Engineer: The target is a DUF4919 domain-containing protein from Flavobacteriales: MRATLFSGMHRKIYVTTIFSLFSFCIFGQNINLDSIKIDVQNENSKFYYEKLIYKFKFDPTSLSDEEVKNLYYGKKFSNYKPHFFDTDYLDFTKNFAQGNLKKAIIYGEKYLEKDPINPEVLTYLEIAYRKKDKEAKNYYLYSLQSKTLLNCIMKNGDGKTKETAFKVNSVGEEYLIANILGKNIRTFKRTSSMEKDGTVDGFSKGNESIYFMVFEDIENFK

The starting minibinder is: VDTDALFETTLDAIERNEVRDADELLDFILDEFPELTDDQRRAVRDLIDEYKDAISRILQNHAEADSQFAKQIRVTGAARILSDIARLVA

Predicted starting complex, target first:
């Protein structure tokens, strides 16, 4: 049992799981943000945001698909969305890129206290733990949490058209999703258009295309 | 202004290390897109000046990185900045 299988299986597992879910669904019903806002802010709802956060933190498998949908897309109506220029986030990415894994984990976990519903940081923390200590089990929770959120995104879009776009909370998650699908969208032609609830970003190269609906408000604009 | 051109042209300059900090980002955008209105120029300046240190850290943290992870982190950070700017001037 060698570490090489571990890395390759991680990427293949993501792709396989996501792909099989596309087989069964009418993708990409519009996310009803008005309904989600009401439900996640209602203390008596099973979708009350602090209840969802608690379940996600301690047992992501206890969340139903609808609960995960409210958790991920309801984030914008919560207090768990610091500005993307947060200094803990910046220190995390710096130390991660430099291979300073001990510091990267410290800053990444500190950032997650403020932004626990972040598939990008959860994925990178899993990788950091795997690289630092192959025998540690700490990465299992981050792996499960990132998969839970990514699966939600994949159940609510297929990225093939503007109407069936993957629906994400941020631009960072566009690049994360594209990478998981094996698309280097930096090499694609990008187009972008403003919509009611955010931005539709299209990426195309030859016959390949992928579309994202980004719900992120302009952060400095709150 | 053509916001897709703004995004693509500026991201290319960042990747070539022709734009290396917040001040150079502002100068590049204002020089390359003179058709911006006075209100749009002020909005871009206000955004960049407010987050000057964070923007400069994003542009500089991985400027000489060789790993694909570091390059992707930098591109992602630049894309977030440029997406905000493009929406300001749309």
């Amino acid at each position: 049992m060698r570490a090489t299988l571990f890395s390759g299986m991680h990427r293949k597992i993501y792709v396989t799981t996501i792909f099989s879910l596309f087989s069964f669904c009418i993708f990409g019903q519009n996310i009803n943000l008005d309904s989600i806002k009401i439900d996640v802010q209602n203390e008596n709802s099973k979708f009350y945001y602090e209840k969802l956060i608690y379940k996600f933190k301690f047992d992501p498998t206890s969340l139903s698909d609808e609960e995960v949908k409210n958790l991920y897309y309801g984030k914008k109506f919560s207090n768990y969305k610091p500005h993307f220029f947060d200094t803990d986030y910046l220190d995390f990415t710096k130390n991660f890129a430099q291979g300073n894994l001990k510091k990267a984990i410290i800053y990444g976990e500190k950032y997650l206290e403020k932004d626990p519903i972040n598939p990008e940081v959860l994925t990178y923390l899993e990788i950091a733990y795997r690289k630092k200590d192959k025998e540690a089990k700490n990465y299992y929770l981050y792996s499960l949490q990132s998969k839970t959120l990514l699966n939600c995104i994949m159940k609510n879009g297929d990225g093939k058209t503007k109407e069936t776009a993957f629906k994400v909370n941020s631009v960072g998650e566009e690049y994360l999703i594209a990478n998981i699908l094996g698309k280097n969208i930096r090499t694609f032609k990008r187009t972008s258009s403003m919509e009611k609830d955010g931005t539709v970003d299209g990426f195309s190269k030859g016959n390949e295309s992928i579309y994202f609906m980004v719900f992120e408000d302009i952060e400095n604009f709150k | 202004v053509d916001t897709d051109a703004l995004f693509e042209t500026t991201l290319d300059a960042i990747e070539r290390n022709e734009v290396r900090d917040a001040d150079e980002l502002l100068d590049f955008i204002l020089d390359e897109f003179p058709e911006l209105t006075d209100d749009q120029r002020r909005a871009v300046r206000d955004l960049i000046d407010e987050y000057k240190d964070a923007i400069s850290r994003i542009l500089q943290n991985h400027a000489e990185a060789d790993s694909q992870f570091a390059k992707q982190i930098r591109v992602t950070g630049a894309a977030r900045i440029l997406s905000d700017i493009a929406r300001l001037v749309a």

Analyst: All structures and outcomes here are computed predictions, so real binding may differ.

Engineer: Would D4S/S83Q/R87L be worth keeping in the binder?

Analyst: No, predicted binding declines sharply. Binder S4 loses the aspartate's hydrogen bond to the target's S192 backbone, while binder Q83 gains one to target T199. Leucine at 87 meets target M194 but gives up arginine's hydrogen bonds to T199 and the E216 backbone. The lost polar contacts may be responsible, though no change is isolated.

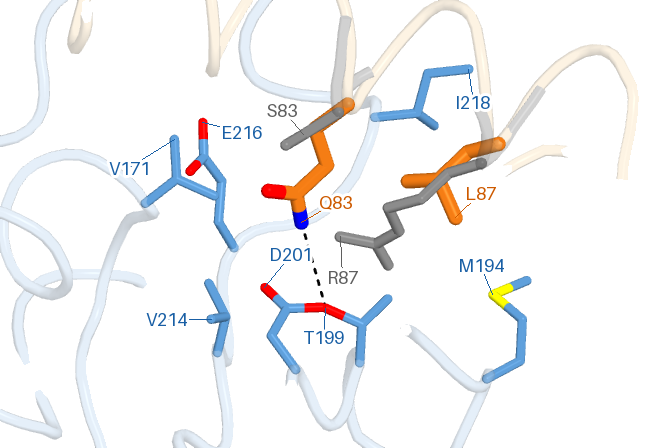
R87L and S83Q, with old side chains gray, new ones orange, and target residues including M194, T199 and E216 blue. Here and below, any dashes link polar atoms that lie close in one sampled model; a bond that most other predictions lack is treated as absent in the text.

Engineer: Which binds more tightly, the E50R mutant or the starting design?

Analyst: Neither; they are predicted to be equivalent. Neither side chain makes a lasting target contact, so the starting design stays.

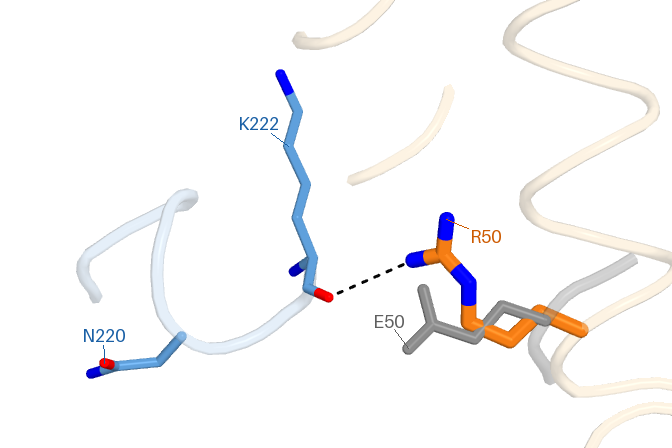
E50R with target N220 and K222.

Engineer: Good or bad for binding: D84V?

Analyst: Good, by prediction. The aspartate on binder helix 4 sits near the target's similarly negative E216. Valine keeps the contact with target F221 and adds I218, so it probably helps by replacing repulsion with nonpolar packing. This becomes the best design so far.

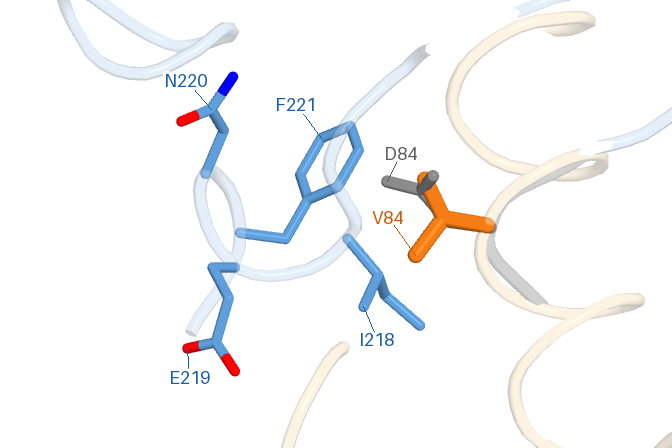
D84V with target I218 and F221.

Engineer: Does adding D12Q/Y51E/I81F improve, impair or maintain binding?

Analyst: It is expected to maintain it, and is set aside. Binder position 12 loses its salt bridge to target R186. Position 51 trades target F221 for a hydrogen bond to H83, and position 81 keeps target F85 but loses F84.

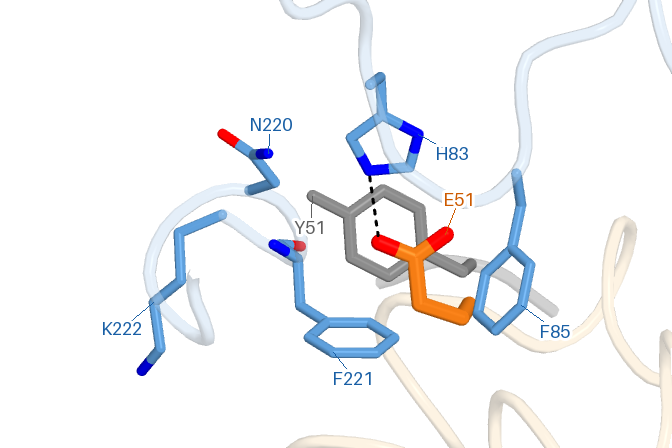
Y51E with target H83, F85 and F221.

Engineer: With I73L, would the complex be more or less stable?

Analyst: About equally stable, as modelled. Leucine keeps isoleucine's contacts with target T93 and Y124 and adds F96. Either nonpolar shape seems to fit, and isoleucine stays.

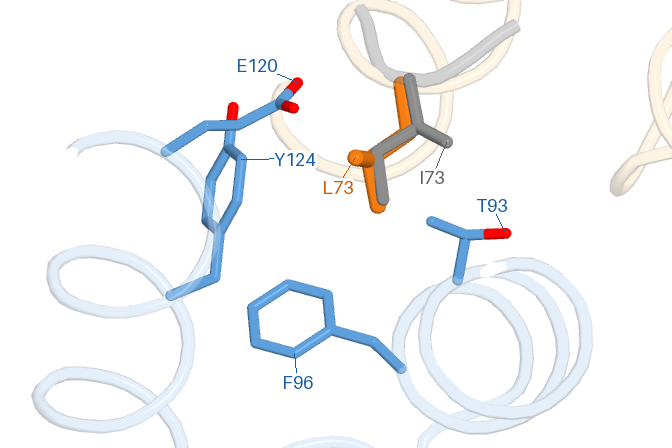
I73L with target T93, F96 and Y124.

Engineer: Can you tell me whether Q72E improves or worsens binding?

Analyst: Neither; the prediction is neutral. Both side chains only graze target Y124 and N179, which may be why the added charge matters little.

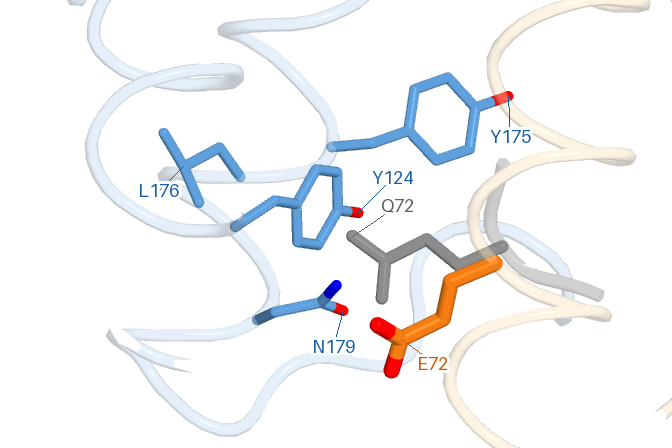
Q72E with target Y124 and N179.

Engineer: Would L11E/A54F/R87F be worth adopting?

Analyst: No, computed binding falls steeply, and the binder shifts on the target. Binder E11 leaves target R186 for a salt bridge with R190, and binder E8 and D12 lose their bridges to R186. Binder F54 spreads from target F85 onto D86, T87 and L90, while position 87 loses its hydrogen bond to the target's E216 backbone. Added bulk or altered charge could be the cause.

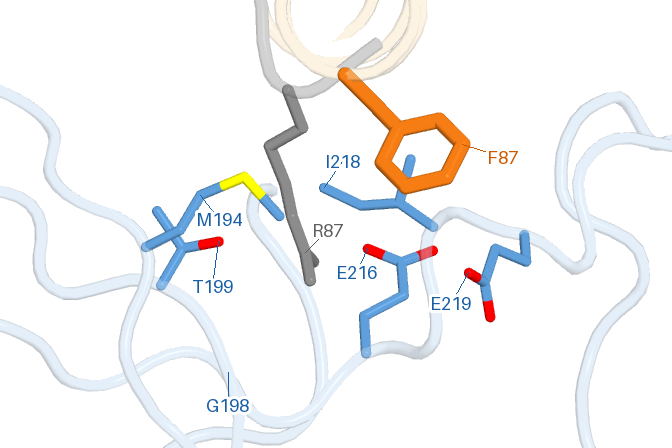
R87F with target M194, E216 and I218.

Engineer: Which binds more tightly, T76D or the best design so far?

Analyst: The best design so far is predicted to. Both side chains rest against target G172, but aspartate brings a negative charge close to target E120, which probably repels it.

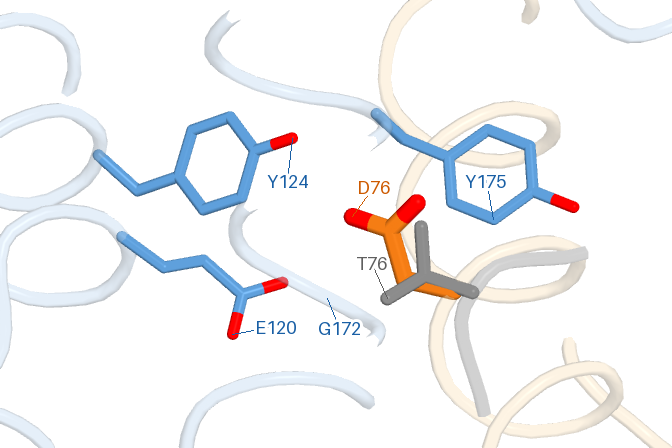
T76D with target E120 and G172.

Engineer: Is Y51D/A54V/A65E good or bad for binding?

Analyst: Neither, by prediction. Binder positions 51 and 54 still lie against target F85, although 51 loses target F221. In a binder loop, E65 only brushes target A97 and Q98. None is carried forward.

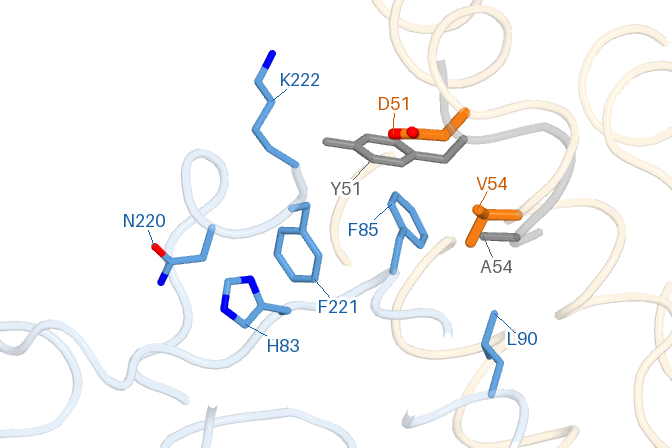
Y51D and A54V with target F85 and F221.

Engineer: What is your estimate for R74H?

Analyst: It is expected to improve binding. Arginine has no stable target contact here, whereas histidine settles against T93 and A97 on a target helix. Its compact ring may suit that surface better, though other contacts also rearrange. R74H joins D84V in the best design so far.

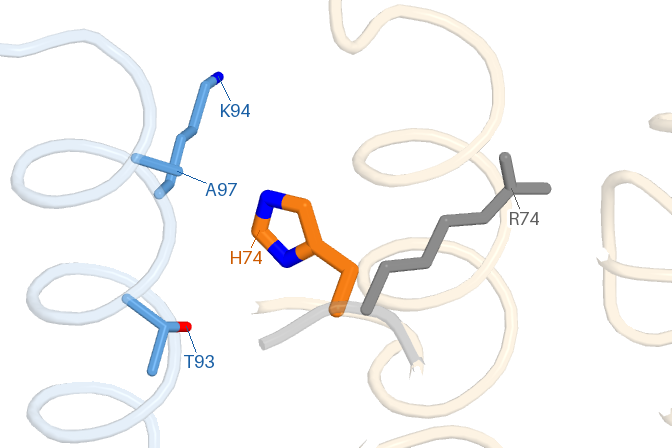
R74H with target T93 and A97.

Engineer: Would F7Y make the complex more or less stable?

Analyst: Predicted stability is about the same. Either ring on binder helix 1 lies against target R190, and the hydroxyl appears to add little, so phenylalanine stays.

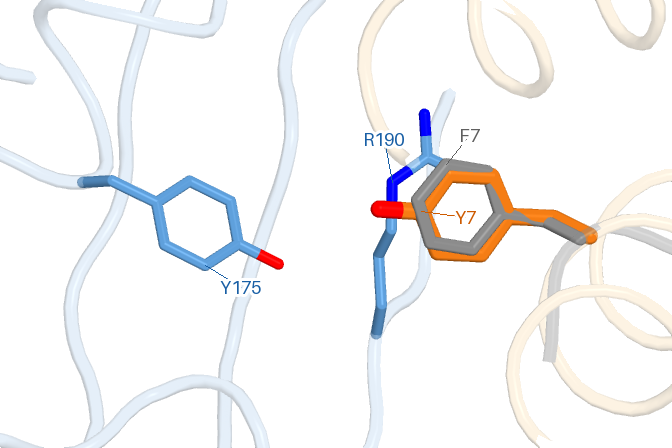
F7Y with target Y175 and R190.

Engineer: Does F7Y/A54G/R57H improve or worsen binding?

Analyst: Neither, as modelled. Binder Y7 still meets target R190, and glycine at 54 nearly loses touch with target F85. Histidine at 57 keeps target L90 but loses arginine's salt bridge to D91, suggesting that bridge is dispensable.

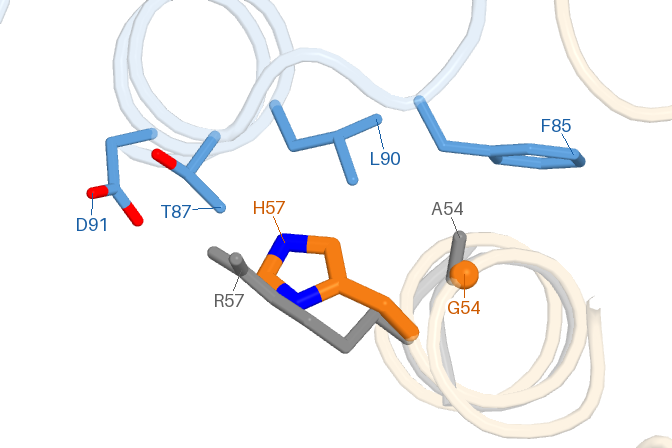
R57H and A54G with target F85, L90 and D91.

Engineer: Would L47F/E50R/V75L be worth keeping?

Analyst: Yes, predicted binding improves. On binder helix 3, F47 reaches target F85 as well as F221, which leucine already touches, and binder R50 gains a hydrogen bond to the target's K222 backbone. Position 75 stays against target R186. Broader aromatic packing is a plausible reason, since E50R alone is neutral in the starting design, but the credit belongs to the set. All three are carried forward.

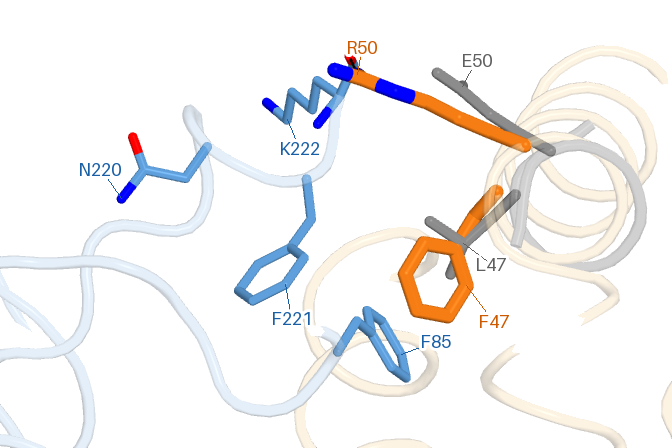
L47F and E50R with target F85, F221 and K222.

Engineer: Compare D21S/N61D/R80E with the best design so far: which binds more tightly?

Analyst: They look equivalent in the prediction. Binder position 21 stays off the interface, and D61 gains a salt bridge to target K94. Glutamate at 80 trades arginine's bonds with target Y89 and E120 for one to the G172 backbone, and sits near negative E216. It still touches target F84 and V171, and gains may offset losses.

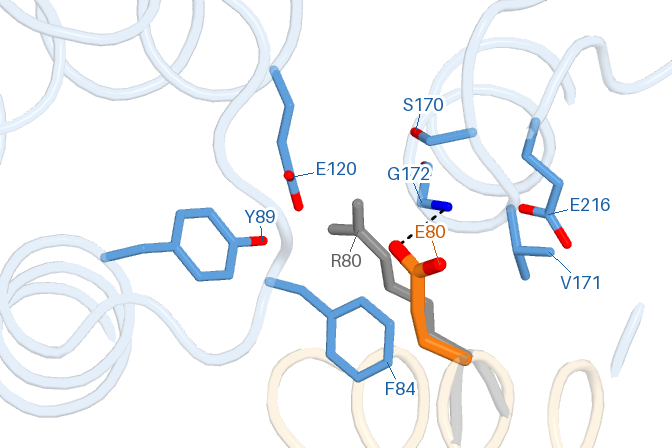
R80E with target Y89, E120, G172 and E216.

Engineer: Good or bad for binding: L11G?

Analyst: Neither, as computed. Glycine loses leucine's contact with target R186, and binder D12 and E15 lose their salt bridges to it. Binder Q72 picks up hydrogen bonding to that arginine, which may compensate.

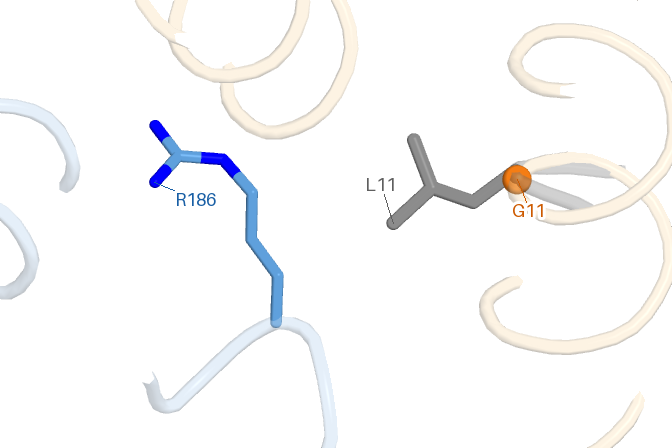
L11G with target R186.

Engineer: Would E15A improve, impair or maintain binding?

Analyst: It is predicted to maintain it. Alanine gives up the salt bridge to target R186, and binder D12 loses its own, so these charge pairs seem to contribute little.

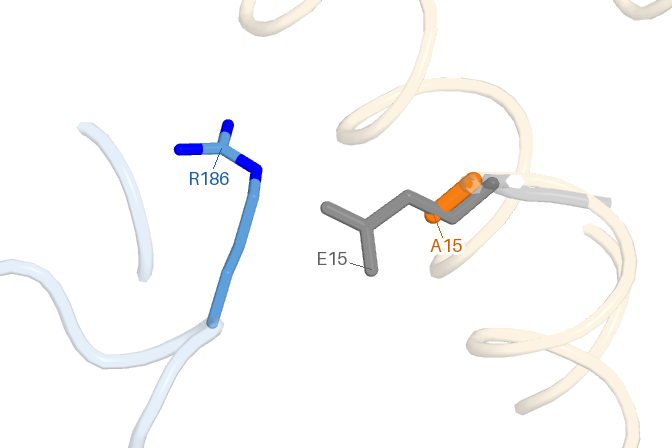
E15A with target R186.

Engineer: If R87K goes in, is the complex more or less stable?

Analyst: About equally stable, by prediction. Lysine stays against target T199 and I218 but loses M194 and the hydrogen bond to the E216 backbone. Given the leucine and phenylalanine mutants, a long, positive side chain may matter more than that bond, though both carry other changes.

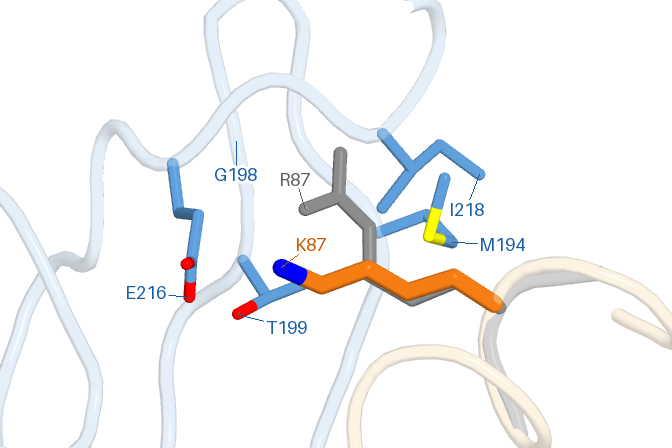
R87K with target T199, E216 and I218.

Engineer: Does E15W/Y51L/F69L improve or worsen binding?

Analyst: Neither; it is modelled as neutral. Tryptophan at 15 leans on target R186 in place of a salt bridge. Leucine at 51 keeps target F221, trades F85 for F84 and loses the hydrogen bond to N220. Position 69 lets go of target F96. The contacts don't explain why these losses cost so little.

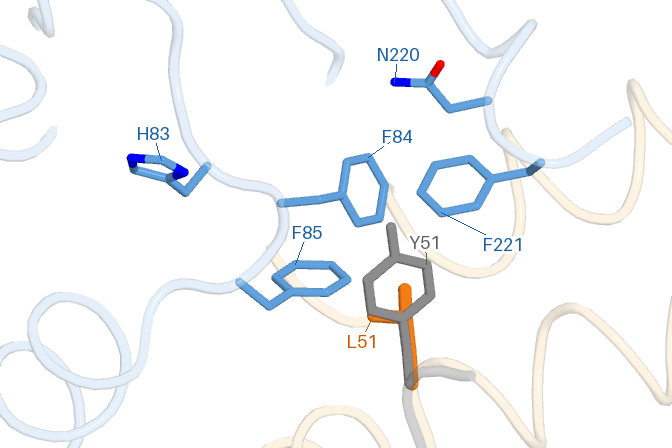
Y51L with target F84, F85 and F221.

Engineer: Which design is best overall?

Analyst: The one carrying L47F/E50R/R74H/V75L/D84V, predicted to bind far better than the start, with a confidently modelled interface: VDTDALFETTLDAIERNEVRDADELLDFILDEFPELTDDQRRAVRDFIDRYKDAISRILQNHAEADSQFAKQIHLTGAARILSVIARLVA

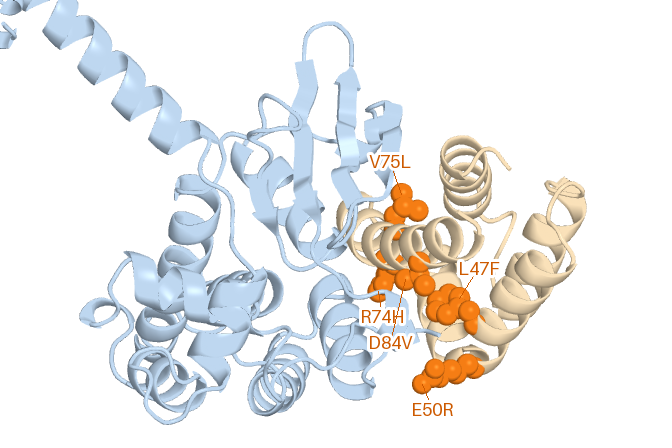
The final complex, with the target pale blue, the binder pale orange and side chains that differ from the start as orange spheres.

Engineer: What does this target want from a binder?

Analyst: The predictions favor nonpolar packing from binder helices 3 and 4. Binder F47, Y51, I55, I58, I81 and V84 cover the target's aromatic F84, F85 and F221, although position 51 tolerates quite different side chains. Binder I73 and H74 cover the target helix around T93, F96 and A97. The clearest single gains come from a small nonpolar residue at 84 and histidine at 74, while F47, R50 and L75 help as a group.

They also favor arginine or lysine at binder position 87, where hydrophobic replacements appear only in much poorer mutants. Individual salt bridges to target R186 and D91 look dispensable. Avoid aspartate at binder positions 76 and 84, near target E120 and E216, though glutamate at 80 is tolerated alongside other changes.